Mutating a minibinder against an EF-Tu-like domain

The target was a translation elongation factor EFTu-like domain-containing protein.

Target sequence: MDIRLYSVIYNAIEEIKSALEGMLEPTIEEKIISNIEIREVFKITKVGTVAGCMVLDGKITRNTKIRVIRDGVVGYSGTLSSLKRFKEDVKEVASGYECGLSIENYNDIKVGDIIEGYEEVEVKATLA

Starting binder: QDLRRYRSSFEFVASELGEERFIELALNGLIEFEPSRDPEADERANRFLREFARRLLRERAAQ

This is the structural model for those sequences.
């Protein structure tokens, strides 16, 4: 009798915990997947800014979310508008390779800026 | 500054714009490096850009 009552209480606590966890908003965590160094910056009148870059670590894709980091400070977060290796539009560029890129709605890039590629991962919220 | 140093970057810009538009904009001074603290180095780099554009123009004319 006492053992059975203890099990019912434990199960009720777990059901309440599970229900409360289901009411929590999921958290978004970031995973850093690449670092790119800006090496040349070209200003093109009435078109915008294009950069020549070196992928230092990881890999970057056309759809990778990016941050622009200058002197250790994030100055912008956004997406790429183009990614090329040599003359080709490409989906991906790996470390050790040069690439050309432009950033959607952002033209204030400078030589030496770091482009940090990241992805957002949904993490289940817990009460513990 | 060696023209070979910039070849990849110039090719990226030419590919972004298309060669014909790149040549037009570059030779009219509408594509420039981001200015630095060294205006003589800037002018040399921009001269290499224009030289690359003139080479592309000659190559197209020879076809």
């Amino acid at each position: 009798m006492d053992i059975r009552l203890y099990s019912v209480i434990y199960n009720a606590i777990e059901e309440i915990k599970s229900a409360l966890e289901g009411m929590l908003e999921p958290t978004i965590e970031e995973k850093i997947i690449s670092n790119i160094e800006i090496r040349e910056v070209f200003k093109i009148t009435k078109v915008g800014t294009v950069a020549g870059c070196m992928v230092l670590d990881g890999k970057i894709t056309r759809n990778t979310k990016i941050r622009v980091i200058r002197d250790g400070v994030v100055g912008y977060s956004g997406t790429l508008s183009s990614l090329k290796r040599f003359k080709e539009d490409v989906k991906e560029v790996a470390s050790g390779y040069e690439c050309g890129l432009s950033i959607e709605n952002y033209n204030d890039i400078k030589v030496g800026d770091i482009i940090e590629g990241y992805e957002e991962v949904e993490v289940k919220a817990t009460l513990a | 500054q060696d023209l070979r140093r910039y070849r990849s970057s110039f090719e990226f810009v030419a590919s972004e714009l298309g060669e014909e538009r790149f040549i037009e904009l570059a030779l009219n001074g509408l594509i420039e490096f981001e200015p630095s603290r060294d205006p003589e180095a800037d002018e040399r780099a921009n001269r290499f850009l224009r030289e690359f554009a003139r080479r592309l123009l000659r190559e197209r004319a020879a076809q």

All structures and outcomes here were computed predictions, and none was measured in an experiment.

Round 1 tested F12Y in the binder's first helix, where Phe12 rested against target Gly100. Predicted binding was impaired. Tyr12 touched target Gly52, Arg85, Phe86, Cys99 and Gly100 and hydrogen-bonded to the backbone of Glu98 and Cys99. Accommodating its polar hydroxyl may have cost more than these contacts returned.

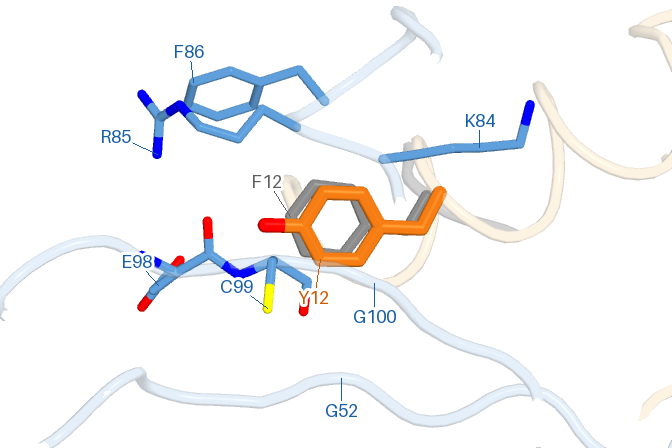
F12Y near target Phe86, Glu98, Cys99 and Gly100, with the old side chain gray, the new one orange and target residues blue. Throughout, dashed lines are the polar contacts of just the one model drawn; some don't hold up in repeat predictions, and the text doesn't count them.

Round 2 evaluated F12I, replacing the same ring over target Gly100 with a branched side chain. The result was a looser predicted binder than the working design. Ile12 met target Cys99 and Gly100, but branching near the backbone probably suited this helical site poorly.

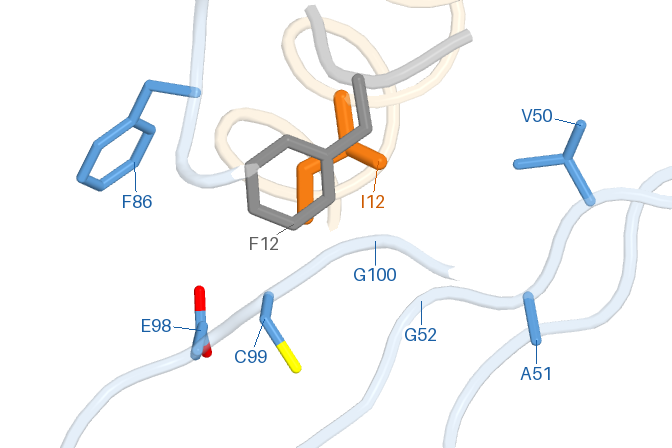
F12I near target Val50, Cys99 and Gly100.

Round 3 made E16Q+E32D. Glu16, in the first helix, hydrogen-bonded to target Ser82, while Glu32, in the binder's strand, paired backbones with target Lys43. In simulations, the variant bound far less favorably than the working design. It had no reliable placement on the target, and neither mutation could be blamed individually.

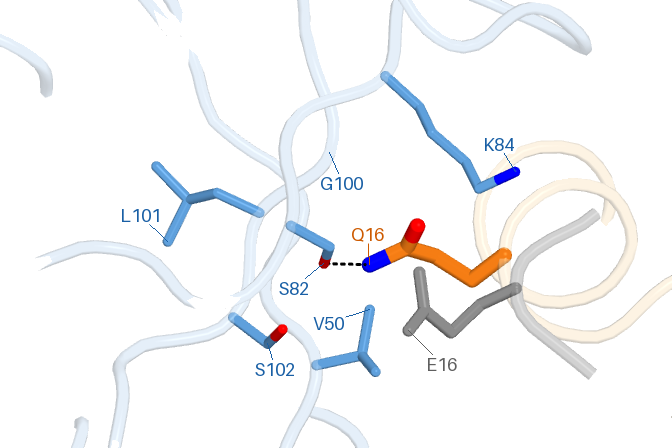
E16Q near target Ser82 and Lys84.

Round 4 introduced I31L in the strand, where Ile31 lay against target Ile44. The mutation disfavored predicted binding. Leu31 kept the same partner, so the contacts did not explain the loss, although isoleucine's greater preference for strands might.

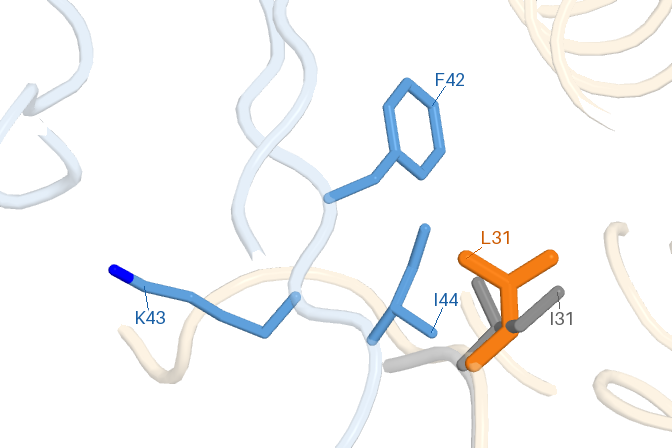
I31L beside target Phe42, Lys43 and Ile44.

Round 5 tried E16P+R21P, replacing the partner of target Ser82 and a second-helix arginine that grazed target Val47. With this pair, the binder was expected to fall far short of the working design. No dependable complex emerged. Proline lacks a backbone amide hydrogen and could have disrupted either helix.

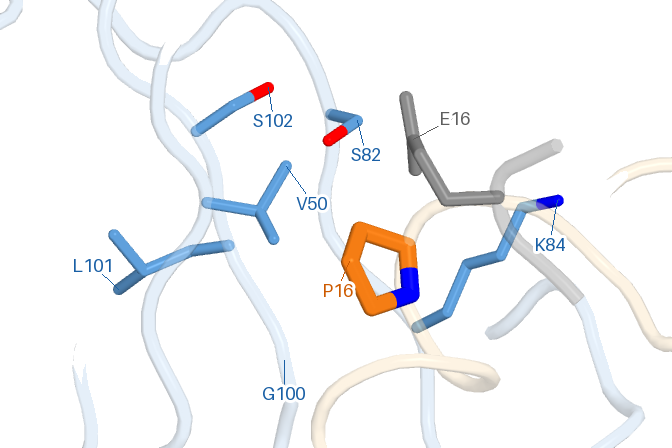
E16P near target Ser82 and Lys84.

Round 6 combined S15W+E16Q in the first helix. Ser15 touched target Lys84 and Lys87, hydrogen-bonding to the latter's backbone, and Glu16 bonded to target Ser82. Estimated affinity was far below that of the working design, and the binding geometry was uncertain. Tryptophan's bulk, the lost negative charge or both may have been responsible.

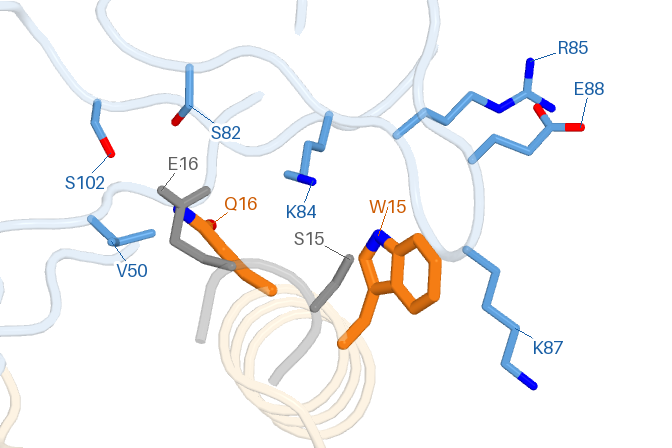
S15W+E16Q near target Ser82, Lys84 and Lys87.

Round 7 made S9R+F10R. Both original helix residues contacted target Phe42, and Ser9 also hydrogen-bonded to target Glu40. Predicted binding was severely impaired, with no trustworthy docking arrangement. Two long, charged side chains were probably poor company for the target's aromatic ring.

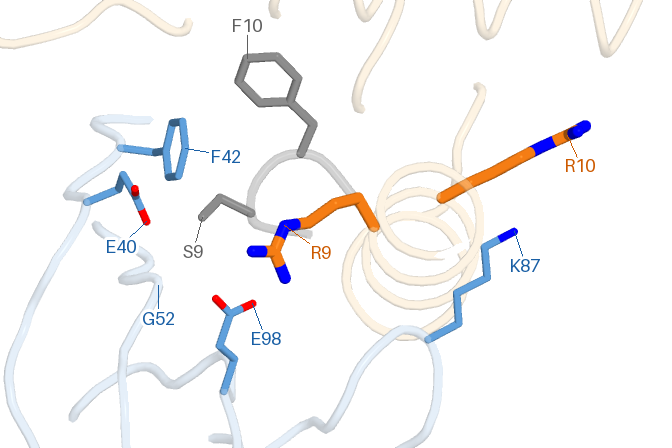
S9R+F10R overlaid on the earlier pose, near target Glu40 and Phe42.

Round 8 evaluated P35V+R37G in the loop after the strand, where neither residue had a lasting target contact. The result was a tighter predicted binder, which became the working design. Val35 brushed target Arg39, Glu40 and Val111, Gly37 remained unengaged, and binder Glu34 gained contact with target Val111. Binder Tyr6 eased away from target Glu40, while Ser8 and Ser15 lost their hydrogen bonds to target Glu98 and Lys87. A more flexible loop may have let the binder settle differently.

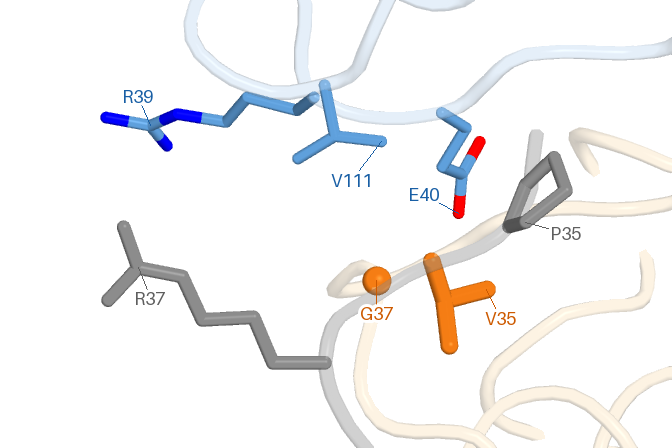
P35V+R37G near target Arg39, Glu40 and Val111, with the old binder overlaid on the new pose.

Round 9 tested Y6S+S9T in the first helix. Tyr6 now only skimmed target Glu40, while Ser9 bonded to it and touched target Phe42. The modelled variant bound far less favorably than the working design. Ser6 remained marginal and Thr9 kept both partners, but binder Leu17 lost its packing against target Val47. These small changes hardly explained so large a loss; a shifted or weakened helix was one possibility.

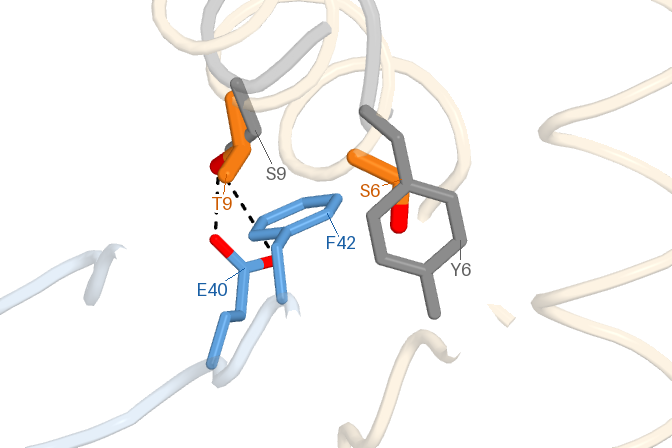
Y6S+S9T beside target Glu40 and Phe42.

Round 10 took E32D alone, at the strand position paired with target Lys43. Its influence on predicted binding was neutral, and it was not kept. Asp32 preserved the pairing, which used only backbone atoms. This pointed to E16Q as the likely liability in round 3, although the binder's loop had since changed.

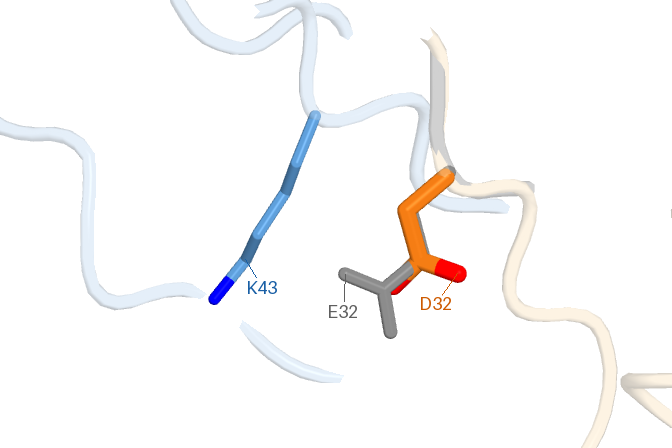
E32D beside target Lys43.

Round 11 introduced E34I+V35E. Glu34 paired backbones with target Val41 and both touched and hydrogen-bonded to target Val111; Val35 lay lightly against target Arg39, Glu40 and Val111. With these mutations, the binder was predicted to underperform the working design by a wide margin, and it could not be placed confidently. Losing the Val111 bond or bringing a negative charge toward target Glu40 may have contributed.

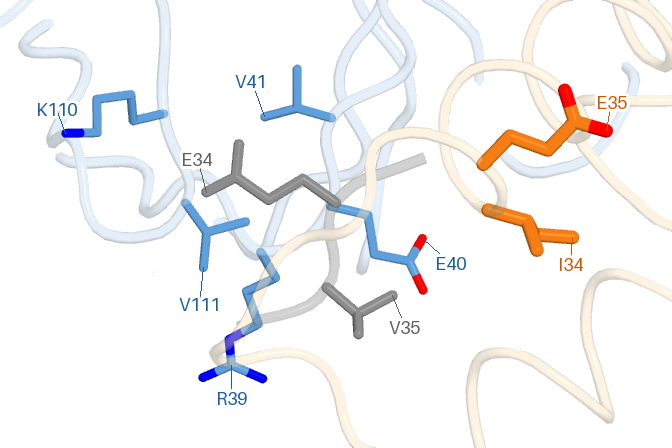
E34I+V35E overlaid on the earlier pose, near target Glu40, Val41 and Val111.

Round 12 made R21K in the second helix, where Arg21 just reached target Val47. Estimated affinity was close to that of the working design, which stayed unchanged. Lys21 kept the charge and the glancing contact, though binder Leu17 loosened from Val47. This peripheral site apparently tolerated a conservative exchange.

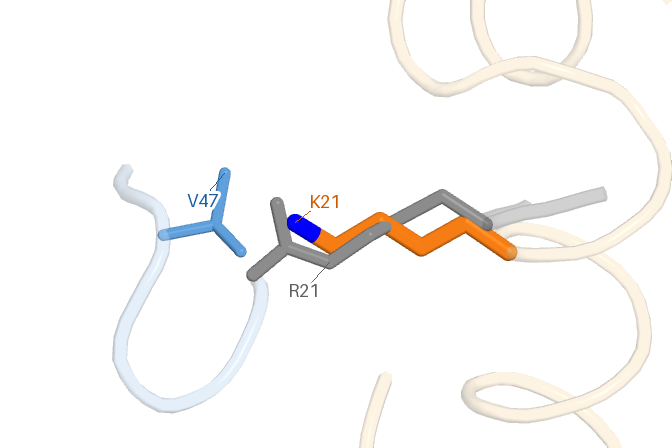
R21K near target Val47.

Round 13 combined L30D+E34Y. Leu30, in the loop before the strand, held target Thr45 through packing and backbone hydrogen bonds, while Glu34 engaged target Val41 and Val111. Predicted binding improved, and both mutations joined the working design. Asp30 retained the Thr45 interactions. Tyr34 gave up Val111 but kept the backbone pairing and lay against target Val41 and Lys43. Its ring plausibly covered the valine and the lysine's hydrocarbon stem, though neither mutation was tested alone.

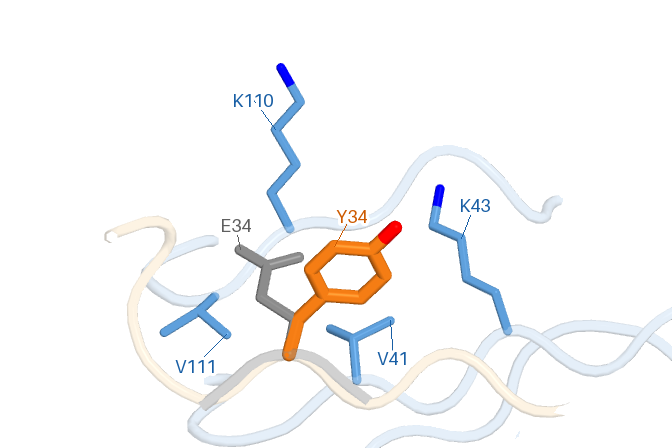
E34Y near target Val41, Lys43 and Val111.

Round 14 evaluated E32I+S36I. Glu32 paired with target Lys43, and the loop residue Ser36 grazed target Val111. The result was a looser predicted binder than the working design. The contacts were unchanged and offered no explanation; the isoleucines may have added hydrophobic surface with little to bury it against.

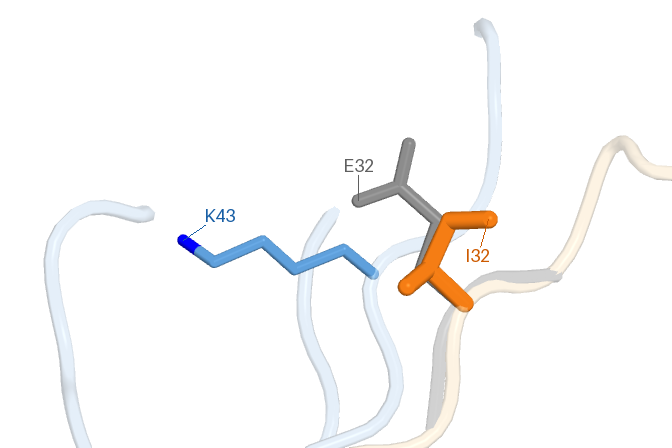
E32I beside target Lys43.

Round 15 tested V13I+L17V in the first helix, where Val13 contacted target Phe42 and Leu17 contacted target Ile44 and Val47. In simulations, the variant bound about as favorably as the working design and was not adopted. Ile13 additionally reached target Val50, while the shorter Val17 scarcely met its partners. A gain and a loss may have cancelled.

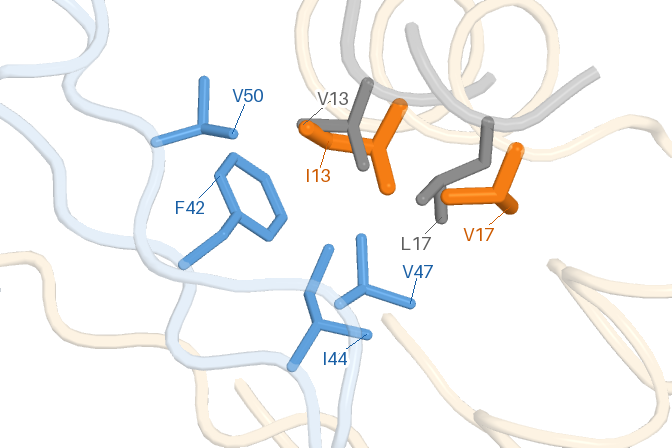
V13I+L17V near target Phe42, Ile44, Val47 and Val50.

Round 16 introduced F12M, at a point when Phe12 touched target Val50, Lys84 and Gly100. The mutation favored predicted binding and entered the working design. Met12 kept those partners and added target Phe86. Binder Ser15 regained its bond to the target's Lys87 backbone, although binder Glu16 came near the like-charged target Asp89. Flexible, unbranched and nonpolar, methionine probably followed this surface better than a rigid ring or isoleucine.

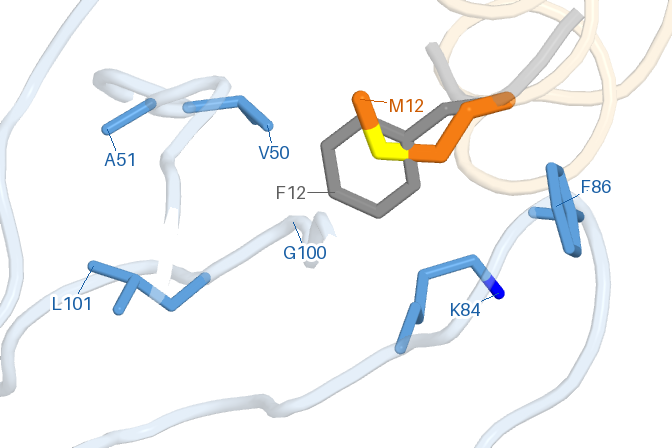
F12M near target Val50, Lys84, Phe86 and Gly100.

Round 17 made E32L+Y34N in the strand. Glu32 paired with target Lys43, while Tyr34 paired with target Val41 and covered both residues. With these mutations, the binder was expected to underperform the working design. Both backbone pairings survived, but Asn34 lacked the tyrosine's packing. That suggested a role for the ring, though Leu32 could also have contributed to the loss.

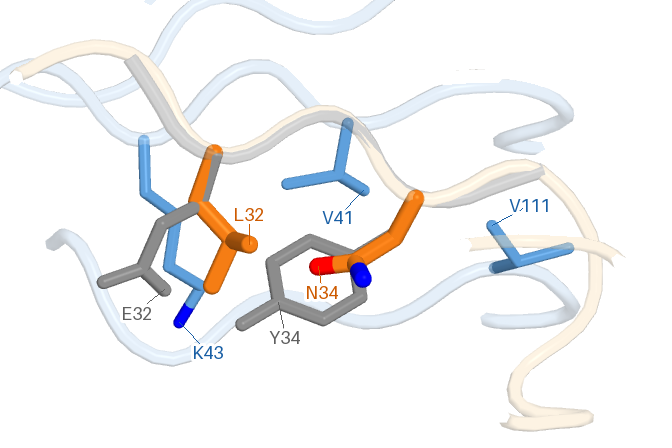
E32L+Y34N near target Val41, Lys43 and Val111.

The best design overall carried F12M+L30D+E34Y+P35V+R37G. It had a confidently modelled interface and was predicted to bind far better than the starting binder.

Final binder: QDLRRYRSSFEMVASELGEERFIELALNGDIEFYVSGDPEADERANRFLREFARRLLRERAAQ

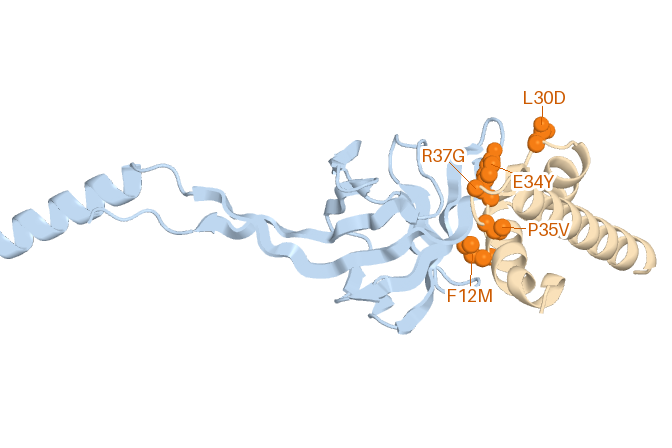
The final complex, with the target pale blue, the binder pale orange and side chains that differ from the start as orange spheres.

For this target, the predictions favored a binder that paired its backbone at positions 30, 32 and 34 with target Thr45, Lys43 and Val41, and covered target Phe42 and Ile44 with the nonpolar Phe10, Val13, Leu17, Ile31 and Phe33. Along that paired stretch, they preferred isoleucine to leucine at 31, accepted either acidic residue at 32, and favored Tyr34 together with Asp30, followed by a loop carrying Val35 and Gly37. In the binder's helix, they favored a flexible nonpolar side chain at 12, small serines at 9 and 15 to hydrogen-bond with target Glu40 and Lys87, and Glu16, which ended in a salt bridge with target Lys84.

The predictions argued against tyrosine or isoleucine at binder position 12. On the less certain evidence of paired mutations, they also discouraged helix prolines, arginines facing target Phe42, larger residues at 9 or 15, loss of the charge at 16, hydrophobic residues at 32, and isoleucine or asparagine at 34.